# Reading a nanobody interface on a Tenacibaculum PLAT domain protein

The surface this nanobody covers is a patch of strands and loops on a PLAT domain-containing protein from Tenacibaculum. It offers serine hydroxyls, aromatic rings, acidic side chains and exposed backbone groups. All structures and binding effects described here come from prediction, not measurement.

Target sequence: MKEYLIWILLFTTATSSAQEKVFLNSGKTFKIEKKYYVNEIILNSDSTFIQRYYEFREKNGIESYKNSVPEIESNGTYSKSGKYYLFDQKSPNDFVNDYFKLTENKLIYLYCREGKWRKGARFKLKSE

Starting nanobody: EVQLVESGGGLVQAGGSLRLSCVASGIIVSRHALAWYRQPPGNERDWVATIVRRNLEYADSVKGRFTVSRDNAKNTLYLQMNSLEPEDTATYYCWDVFEEIWGQGTLVTVSS

In silico complex, binder last:
């Protein structure tokens, strides 16, 4: 009995979630019926990521976005290459760029046009 | 460290063909945004072509004549140049777009 409880506790602590960093980009859409959105990127310490995109009719949906079902969801891995990072998506979509930079508190999408890099969407690290 | 080393430049007659190579180290060519630029004598560097994953983009002046390709086993980027003209005379550079690293360049001279 006591030995099984110790095993259960050790197993539970061993399976506790990896440390994660959550980055958010939010705002208004450009649709005819204006909506609000959250694009969430979760970077896990095991080099996996999750991306979720949410839309709302009202601005207060942004603060409570976790109570909603995402419109789009994707996952995969990320890796560092020199000064920047790459996403490797299992099923690519238009809400995740292939390349990004990380700062202390931001994730910044990168793209390339005519041989020059450009900054795209900026994601802020979510404060707990 | 990231290094890009171009080769394959030389003297060629107008109408001829030449293939340039860019051997990379410190990166994986298939995963990086890479470009070819050229600098004609006495002029600025001009963008020639870009490859990002499988997407290709060419400057208008070289479309239909130049082709970018890769050999992943050799970690090498290529520029195949056909129907060469004297205005293609330049030093050609390989460029890693996001690392912002140039190669040393390779000179191409097209004689009339």
């Amino acid at each position: 009995m006591k030995e099984y409880l110790i095993w259960i506790l050790l197993f539970t602590t061993a399976t506790s979630s990896a440390q994660e960093k959550v980055f958010l980009n939010s705002g208004k859409t450009f649709k005819i019926e204006k909506k609000y959105y959250v694009n969430e990127i979760i970077l896990n310490s095991d080099s996996t990521f999750i991306q979720r995109y949410y839309e709302f009719r009202e601005k207060n949906g942004i603060e409570s976005y976790k109570n909603s079902v995402p419109e789009i969801e994707s996952n995969g891995t990320y890796s560092k290459s020199g000064k920047y990072y790459l996403f490797d998506q299992k099923s690519p979509n238009d809400f995740v760029n292939d390349y990004f930079k990380l700062t202390e508190n931001k994730l910044i999408y990168l793209y390339c046009r005519e041989g020059k890099w450009r900054k795209g969407a900026r994601f802020k690290l979510k404060s707990e | 460290e990231v290094q890009l080393v171009e080769s394959g430049g030389g003297l060629v007659q107008a109408g001829g063909s030449l293939r340039l190579s860019c051997v990379a180290s410190g990166i994986i060519v298939s995963r990086h945004a890479l470009a070819w630029y050229r600098q004609p004598p006495g002029n600025e560097r001009d963008w020639v072509a870009t490859i990002v994953r499988r997407n290709l983009e060419y400057a208008d002046s070289v479309k239909g004549r130049f082709t970018v390709s890769r050999d992943n086993a050799k970690n090498t980027l290529y520029l195949q140049m056909n129907s060469l003209e004297p205005e293609d005379t330049a030093t050609y550079y390989c460029w890693d777009v996001f690392e912002e690293i140039w190669g040393q360049g390779t000179l191409v001279t097209v004689s009339s």

Residues are numbered sequentially along each chain, not by an antibody scheme. Substitutions are always in the binder. Each candidate is built on, and compared with, the reference, meaning the best design so far.

## 1. V97Y

In CDR3, V97 lies against the target's C112, G115, K116 and W117. Prediction places V97Y below the reference. The tyrosine gains a hydrogen bond to the G115 backbone but leaves K116, while binder T50 loses its own bond to G115. The larger ring probably unsettles its neighbours.

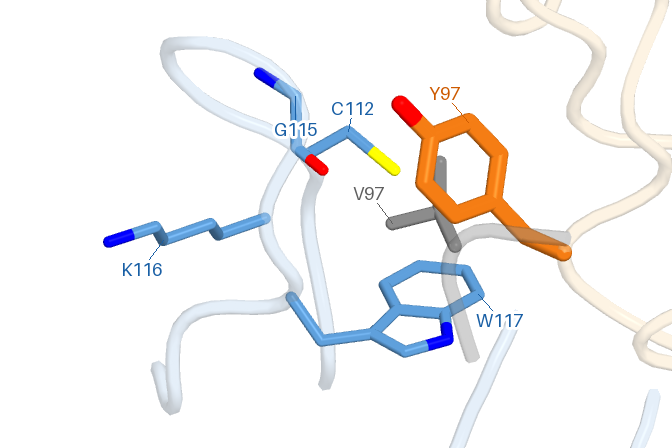
V97Y beside target C112, G115, K116 and W117, with the old side chain gray, the new one orange and the target's residues blue. Dashes in these pictures mark polar contacts in a single prediction; the discussion ignores those that don't recur across predictions.

## 2. H32F+A35L

In CDR1, H32 hydrogen-bonds to target S81 and Y84, and A35 grazes G115. Predicted binding by H32F+A35L trails the reference. F32 rests on target S81 and L86 but cannot make those side-chain bonds, and L35 meets G115 as binder Y37 and T50 lose contacts there. Either lost polarity or crowding could be responsible.

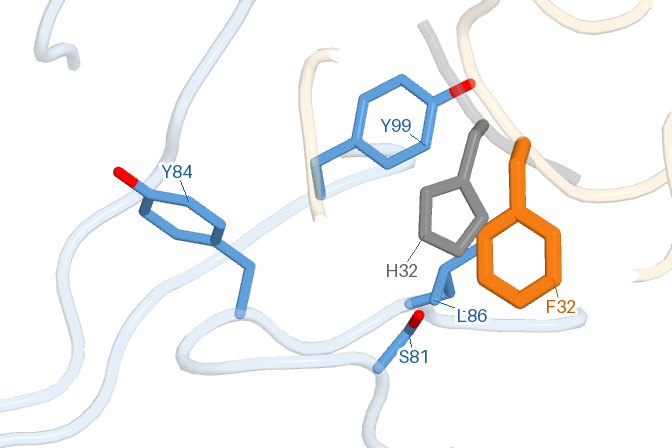
H32F with target S81, Y84, L86 and Y99.

## 3. R31K+A33S

In CDR1, R31 hydrogen-bonds to target S79 and Y99, touches L86 and forms a salt bridge with D88; A33 brushes Y84 and Y99. Following R31K+A33S, predicted affinity decreases. Lysine keeps the charge but misses S79 and D88, while the backbone of S33 bonds to target Y99. The two effects cannot be separated here.

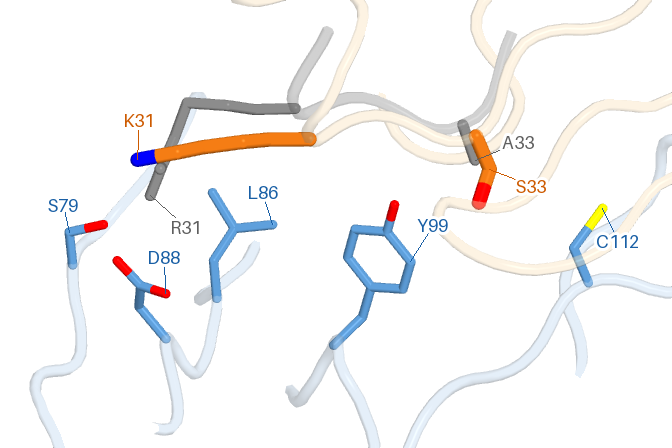
R31K+A33S with target S79, L86, D88, Y99 and C112.

## 4. T50I+E99D

T50, in CDR2, hydrogen-bonds to the target's G115 backbone. E99, in CDR3, contacts target G82, Y84 and the K83 backbone. If the binder takes T50I+E99D, it is predicted to bind far less strongly. No reliable bound arrangement emerges, so we can only suspect the missing hydroxyl or the shorter acid.

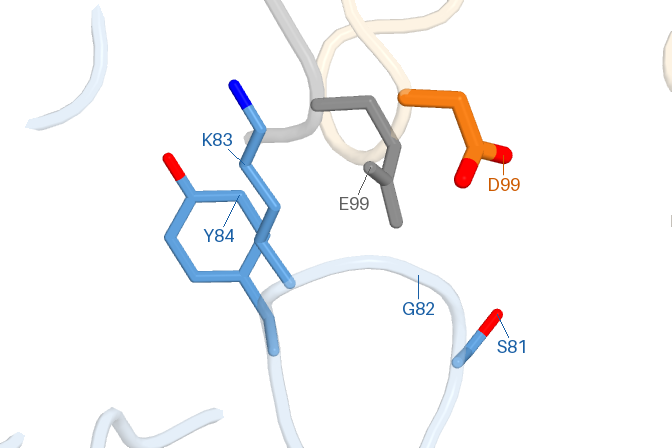
E99D with target S81, G82, K83 and Y84.

## 5. D96Y+E99W

In CDR3, D96 skims target Y84, near where E99 meets G82 and K83. With D96Y+E99W, the binder is expected to bind far less tightly. The complex is too uncertain to interpret, though large rings in place of acids may overfill this edge.

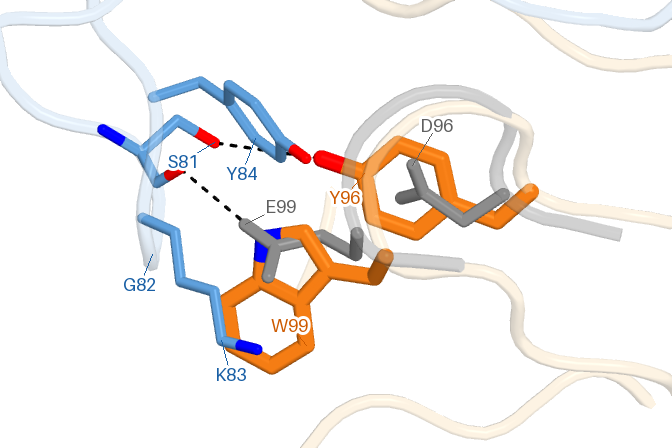
D96Y+E99W with target S81, G82, K83 and Y84.

## 6. V97P

V97 touches target C112, G115, K116 and W117. Modelling puts V97P below the reference. Proline retains only W117, and binder V52 leaves C112. Since tyrosine also falls short, valine's compact, branched shape seems well matched to this site.

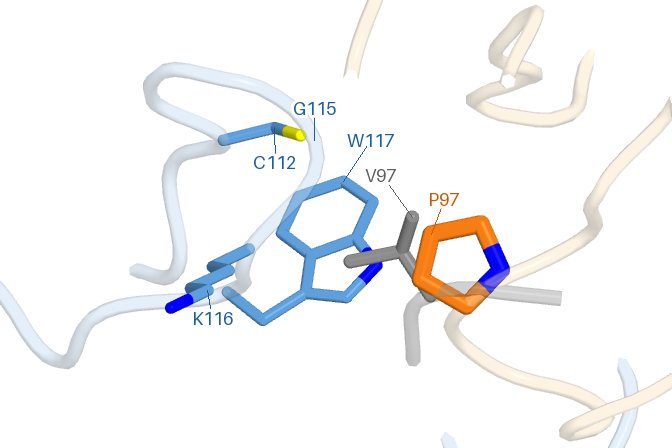
V97P with target C112, G115, K116 and W117.

## 7. E99S

Binder E99 reaches target G82, Y84 and the K83 backbone. Computed binding by the E99S variant falls short of the reference. Serine makes no lasting contact, probably because it is too short to reach this loop.

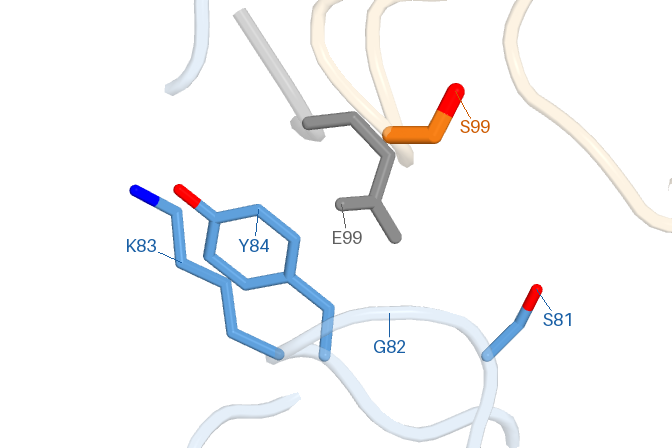
E99S with target S81, G82, K83 and Y84.

## 8. R53K+D96S

In CDR2, R53 forms salt bridges with target D88 and D98 and bonds to the F87 backbone; binder D96 only brushes Y84. Following R53K+D96S, predicted affinity is roughly maintained. K53 holds only target D98, and S96 makes no stable contact. New contacts from binder A33 to target Y99 may compensate. The reference stays.

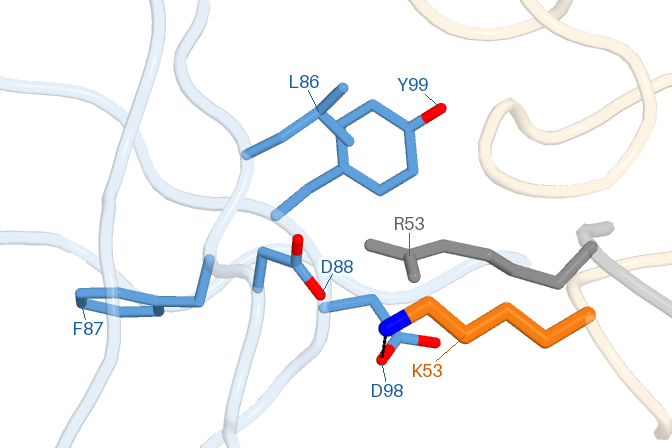
R53K with target L86, F87, D88, D98 and Y99.

## 9. W95L+F98N

In CDR3, W95 hydrogen-bonds to the target's G115 backbone, and F98 lies among target Y84, Y99, L110, Y111 and W117. If given W95L+F98N, the binder is predicted to bind more strongly, and this becomes the reference.

L95 hardly reaches G115, while N98 trades the aromatic contacts for hydrogen bonds to the side chain and backbone of target S81. Binder A33 now meets W117. A small amide may suit this spot better than a ring, although neither substitution is tested alone.

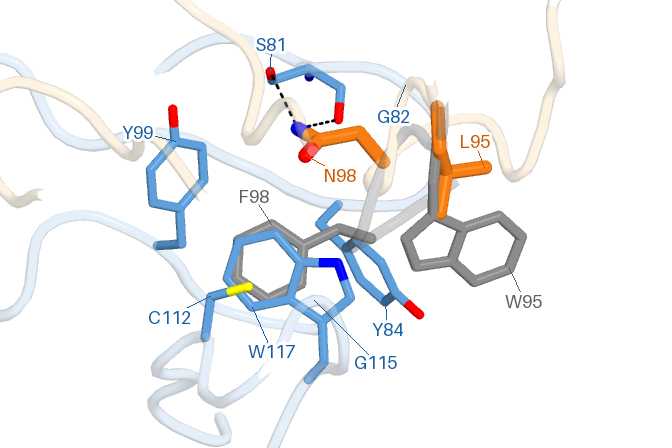
W95L+F98N with target S81, G82, Y84, Y99, C112, G115 and W117.

## 10. R31W+V97T

R31 now contacts target S81, L86, D88 and Y99, while V97 lies against G115 and W117. With R31W+V97T, the binder is expected to bind much less tightly. No trustworthy complex is obtained. Added bulk at 31 and added polarity at 97 are both plausible causes.

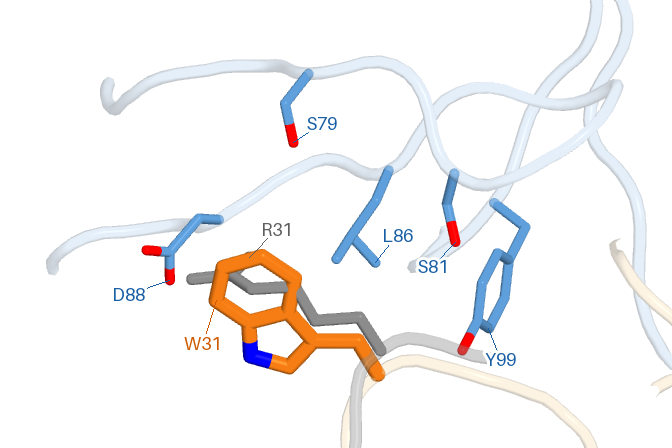
R31W with target S79, S81, L86, D88 and Y99.

## 11. R53Y

Here R53 touches target L86, D98 and Y99 and pairs with D88. Prediction ranks R53Y below the reference. Tyrosine hydrogen-bonds to D88 but leaves Y99, and binder R31 also loses its D88 salt bridge. Giving up charge pairing with little in return may explain the drop.

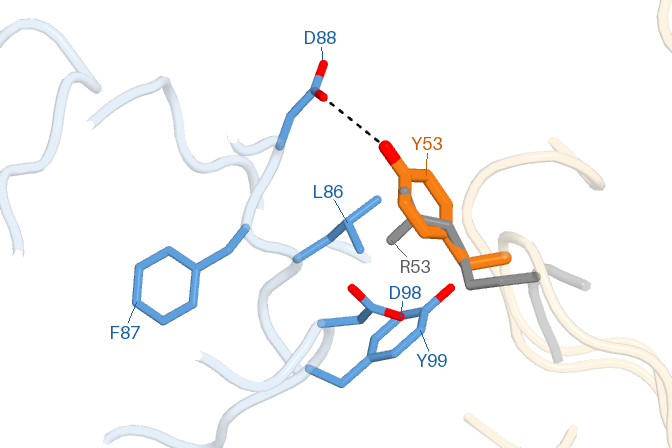
R53Y with target L86, F87, D88, D98 and Y99.

## 12. R31N+A33P

R31 contacts target S81, L86, D88 and Y99, and A33 touches W117. Predicted binding by R31N+A33P is weaker than the reference. Neutral N31 keeps those contacts except the D88 salt bridge. P33 adds contact with target Y99, but binder V97 loses its backbone bond to W117. Lost charge or a stiffer CDR1 could contribute.

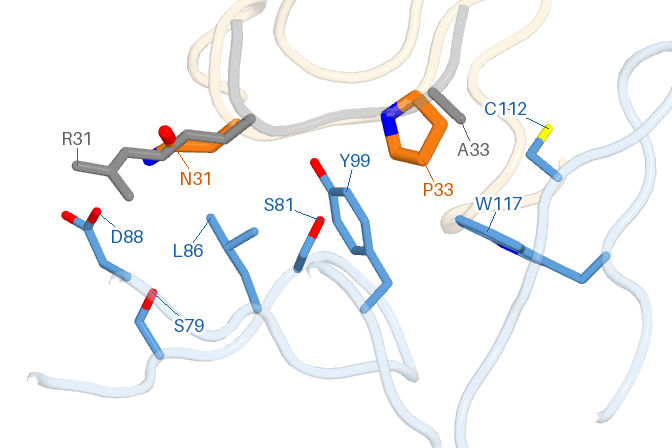
R31N+A33P with target S79, S81, L86, D88, Y99, C112 and W117.

## 13. L95S+E100Q

In CDR3, L95 grazes target G115, and E100 forms a salt bridge with K83. Following L95S+E100Q, predicted affinity falls sharply. The binder cannot be placed with confidence. Glutamine cannot form that salt bridge, and serine may leave a gap at the loop's base, but both explanations are guesses.

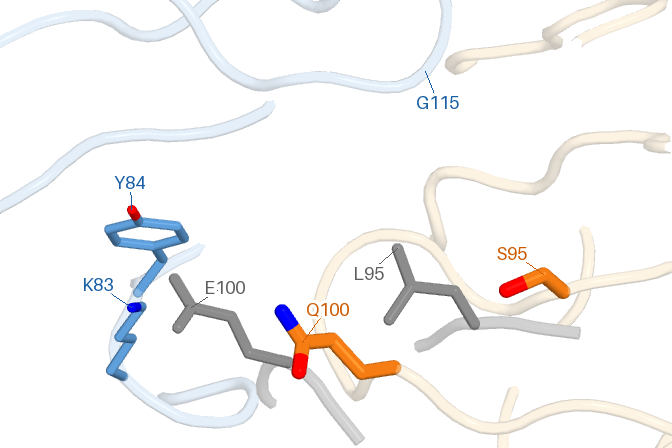
L95S+E100Q with target K83, Y84 and G115.

## 14. V52A+L95W

V52, in CDR2, rests on target Y99 and C112, while L95 scarcely meets G115. If edited by V52A+L95W, the binder is predicted to bind more strongly, and both substitutions carry forward.

The restored tryptophan again hydrogen-bonds to the G115 backbone. A52 keeps target Y99, and binder A33 gains contact with Y99 and C112. The smaller residue may let CDR1 settle closer, but the credit belongs to the pair.

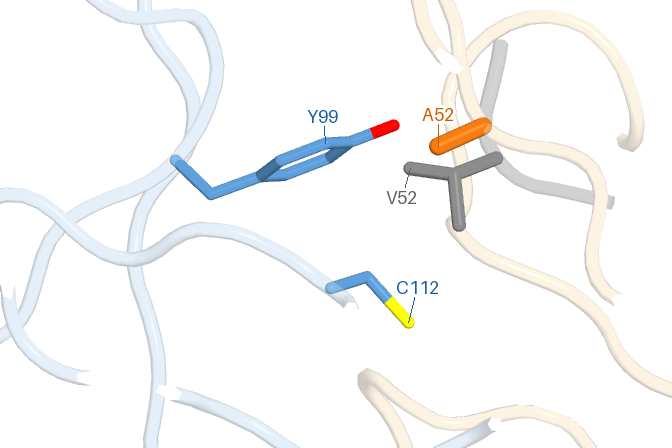
V52A with target Y99 and C112.

## 15. R53Y

In this reference, R53 contacts target F87, D88 and D98, and its backbone bonds to Y99. Modelling places R53Y about level with the reference, which stays. Tyrosine keeps that backbone bond, hydrogen-bonds to D88 and lies against L86, D98 and Y99.

Binder R31 loses its salt bridge, as in candidate 11, but this time the tyrosine holds on to target Y99, which may offset the cost. A substitution's effect can depend on its background.

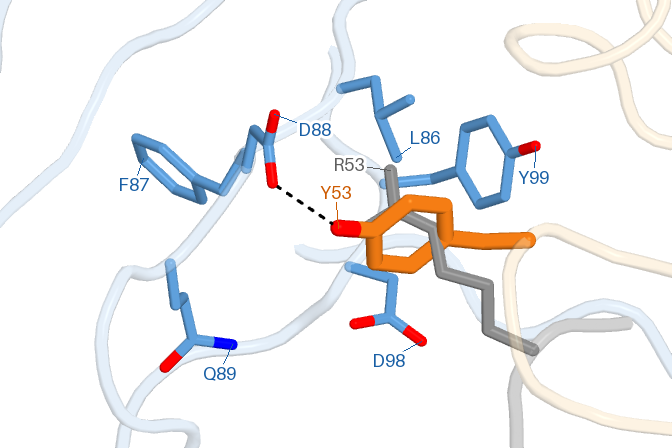
R53Y with target L86, F87, D88, Q89, D98 and Y99.

## 16. R31K+L56I

R31 bonds to target S79, D88 and Y99; L56, in CDR2, has no consistent target contact. Predicted binding by R31K+L56I resembles the reference, so neither is kept. I56 also stays clear. K31 gives up S79 and D88 but gains L86 and a backbone bond to S81. Arginine therefore looks replaceable here, and candidate 3's decline may reflect A33S or the earlier background.

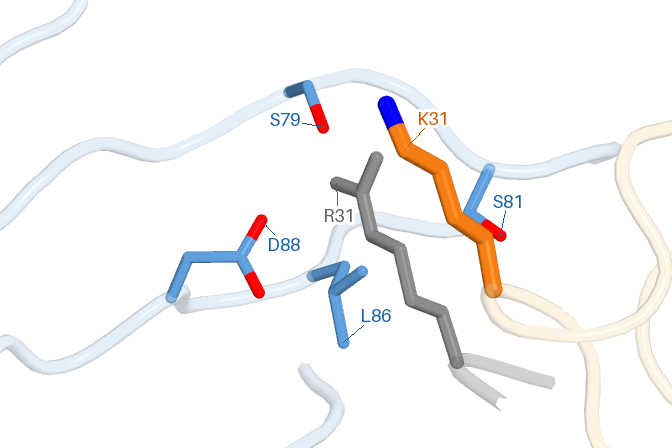
R31K with target S79, S81, L86 and D88.

## 17. E99F

Binder E99 now hydrogen-bonds to target S81 and the G82 backbone. Following E99F, predicted affinity declines. Phenylalanine touches both residues but bonds to neither. Together with E99S, this suggests the position needs both reach and a polar tip.

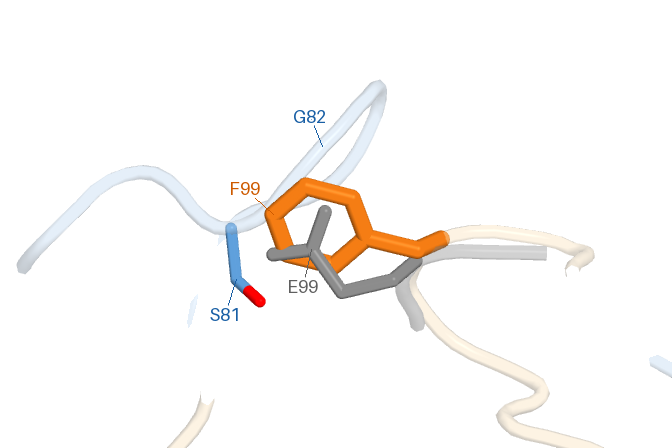
E99F with target S81 and G82.

## 18. T50R+R53V

T50 touches target C112 and bonds to the G115 backbone; R53 engages target F87, D88, D98 and Y99. If it carries T50R+R53V, the binder is predicted to bind far less strongly. R50 bonds to the C112 backbone instead of G115, and V53 merely rests on L86 and Y99. Binder R31 and R54 also lose polar contacts. Disrupting both regions at once probably explains the large drop.

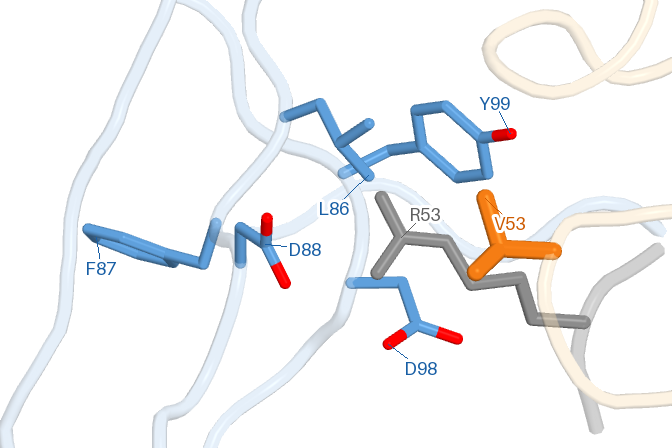
R53V with target L86, F87, D88, D98 and Y99.

## 19. H32Q

H32 hydrogen-bonds to target S81. With H32Q, the binder is expected to bind more tightly, and the substitution is kept. Glutamine preserves the S81 bond and adds one from its backbone to target Y99, while binder N98 comes against S81. A flexible amide may hold the serine while letting the CDR1 backbone sit more favorably.

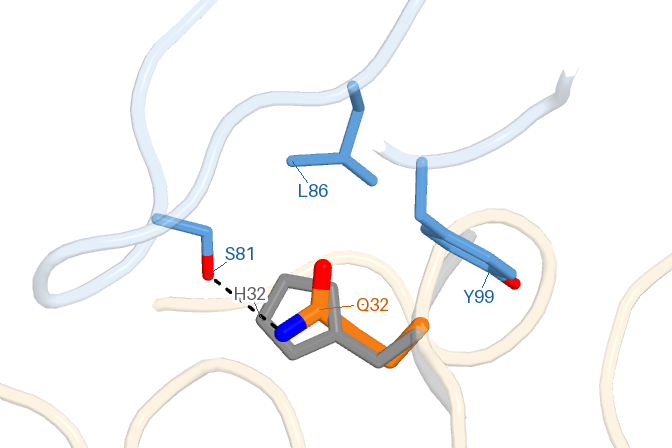
H32Q with target S81, L86 and Y99.

## The resulting design

Candidate 19 is the best overall. It is predicted to bind far better than the starting nanobody, with a confidently modelled interface. Its net substitutions are H32Q+V52A+F98N, position 95 having returned to tryptophan.

Final nanobody: EVQLVESGGGLVQAGGSLRLSCVASGIIVSRQALAWYRQPPGNERDWVATIARRNLEYADSVKGRFTVSRDNAKNTLYLQMNSLEPEDTATYYCWDVNEEIWGQGTLVTVSS

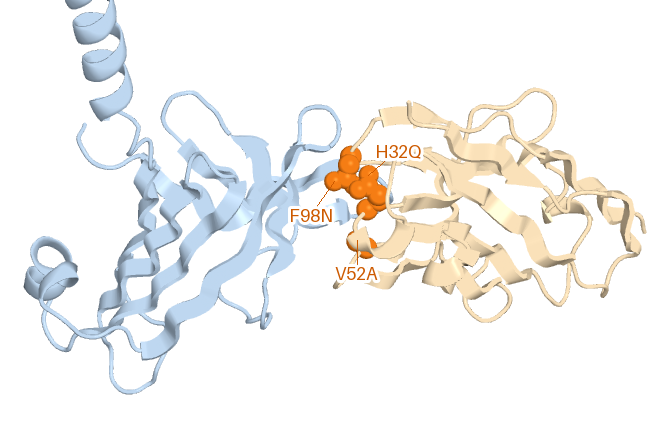
The whole final complex, with the target pale blue, the binder pale orange and side chains that differ from the start as orange spheres.

## What this target wants from a binder

Around target S81 and G82, the predictions favor polar side chains: glutamine at binder position 32, glutamate at 99 and, less certainly, asparagine at 98. Binder E100 pairs with nearby K83.

Against target Y99, C112 and W117, they favor compact nonpolar residues, namely A33, A52 and V97, with CDR1 backbone bonds to Y99. Binder T50 and W95 supply hydrogen bonds to the G115 backbone.

The target's acidic D88, D94 and D98 are met by binder R31, R53 and R54. Lysine at 31 or 53, or tyrosine at 53, is tolerated in some backgrounds without a predicted gain.

The predictions argue against tyrosine or proline at 97, and against shortening E99 or making it aromatic. Replacing T50, putting tryptophan at 31 and neutralizing E100 also look risky, although each is seen only alongside another substitution.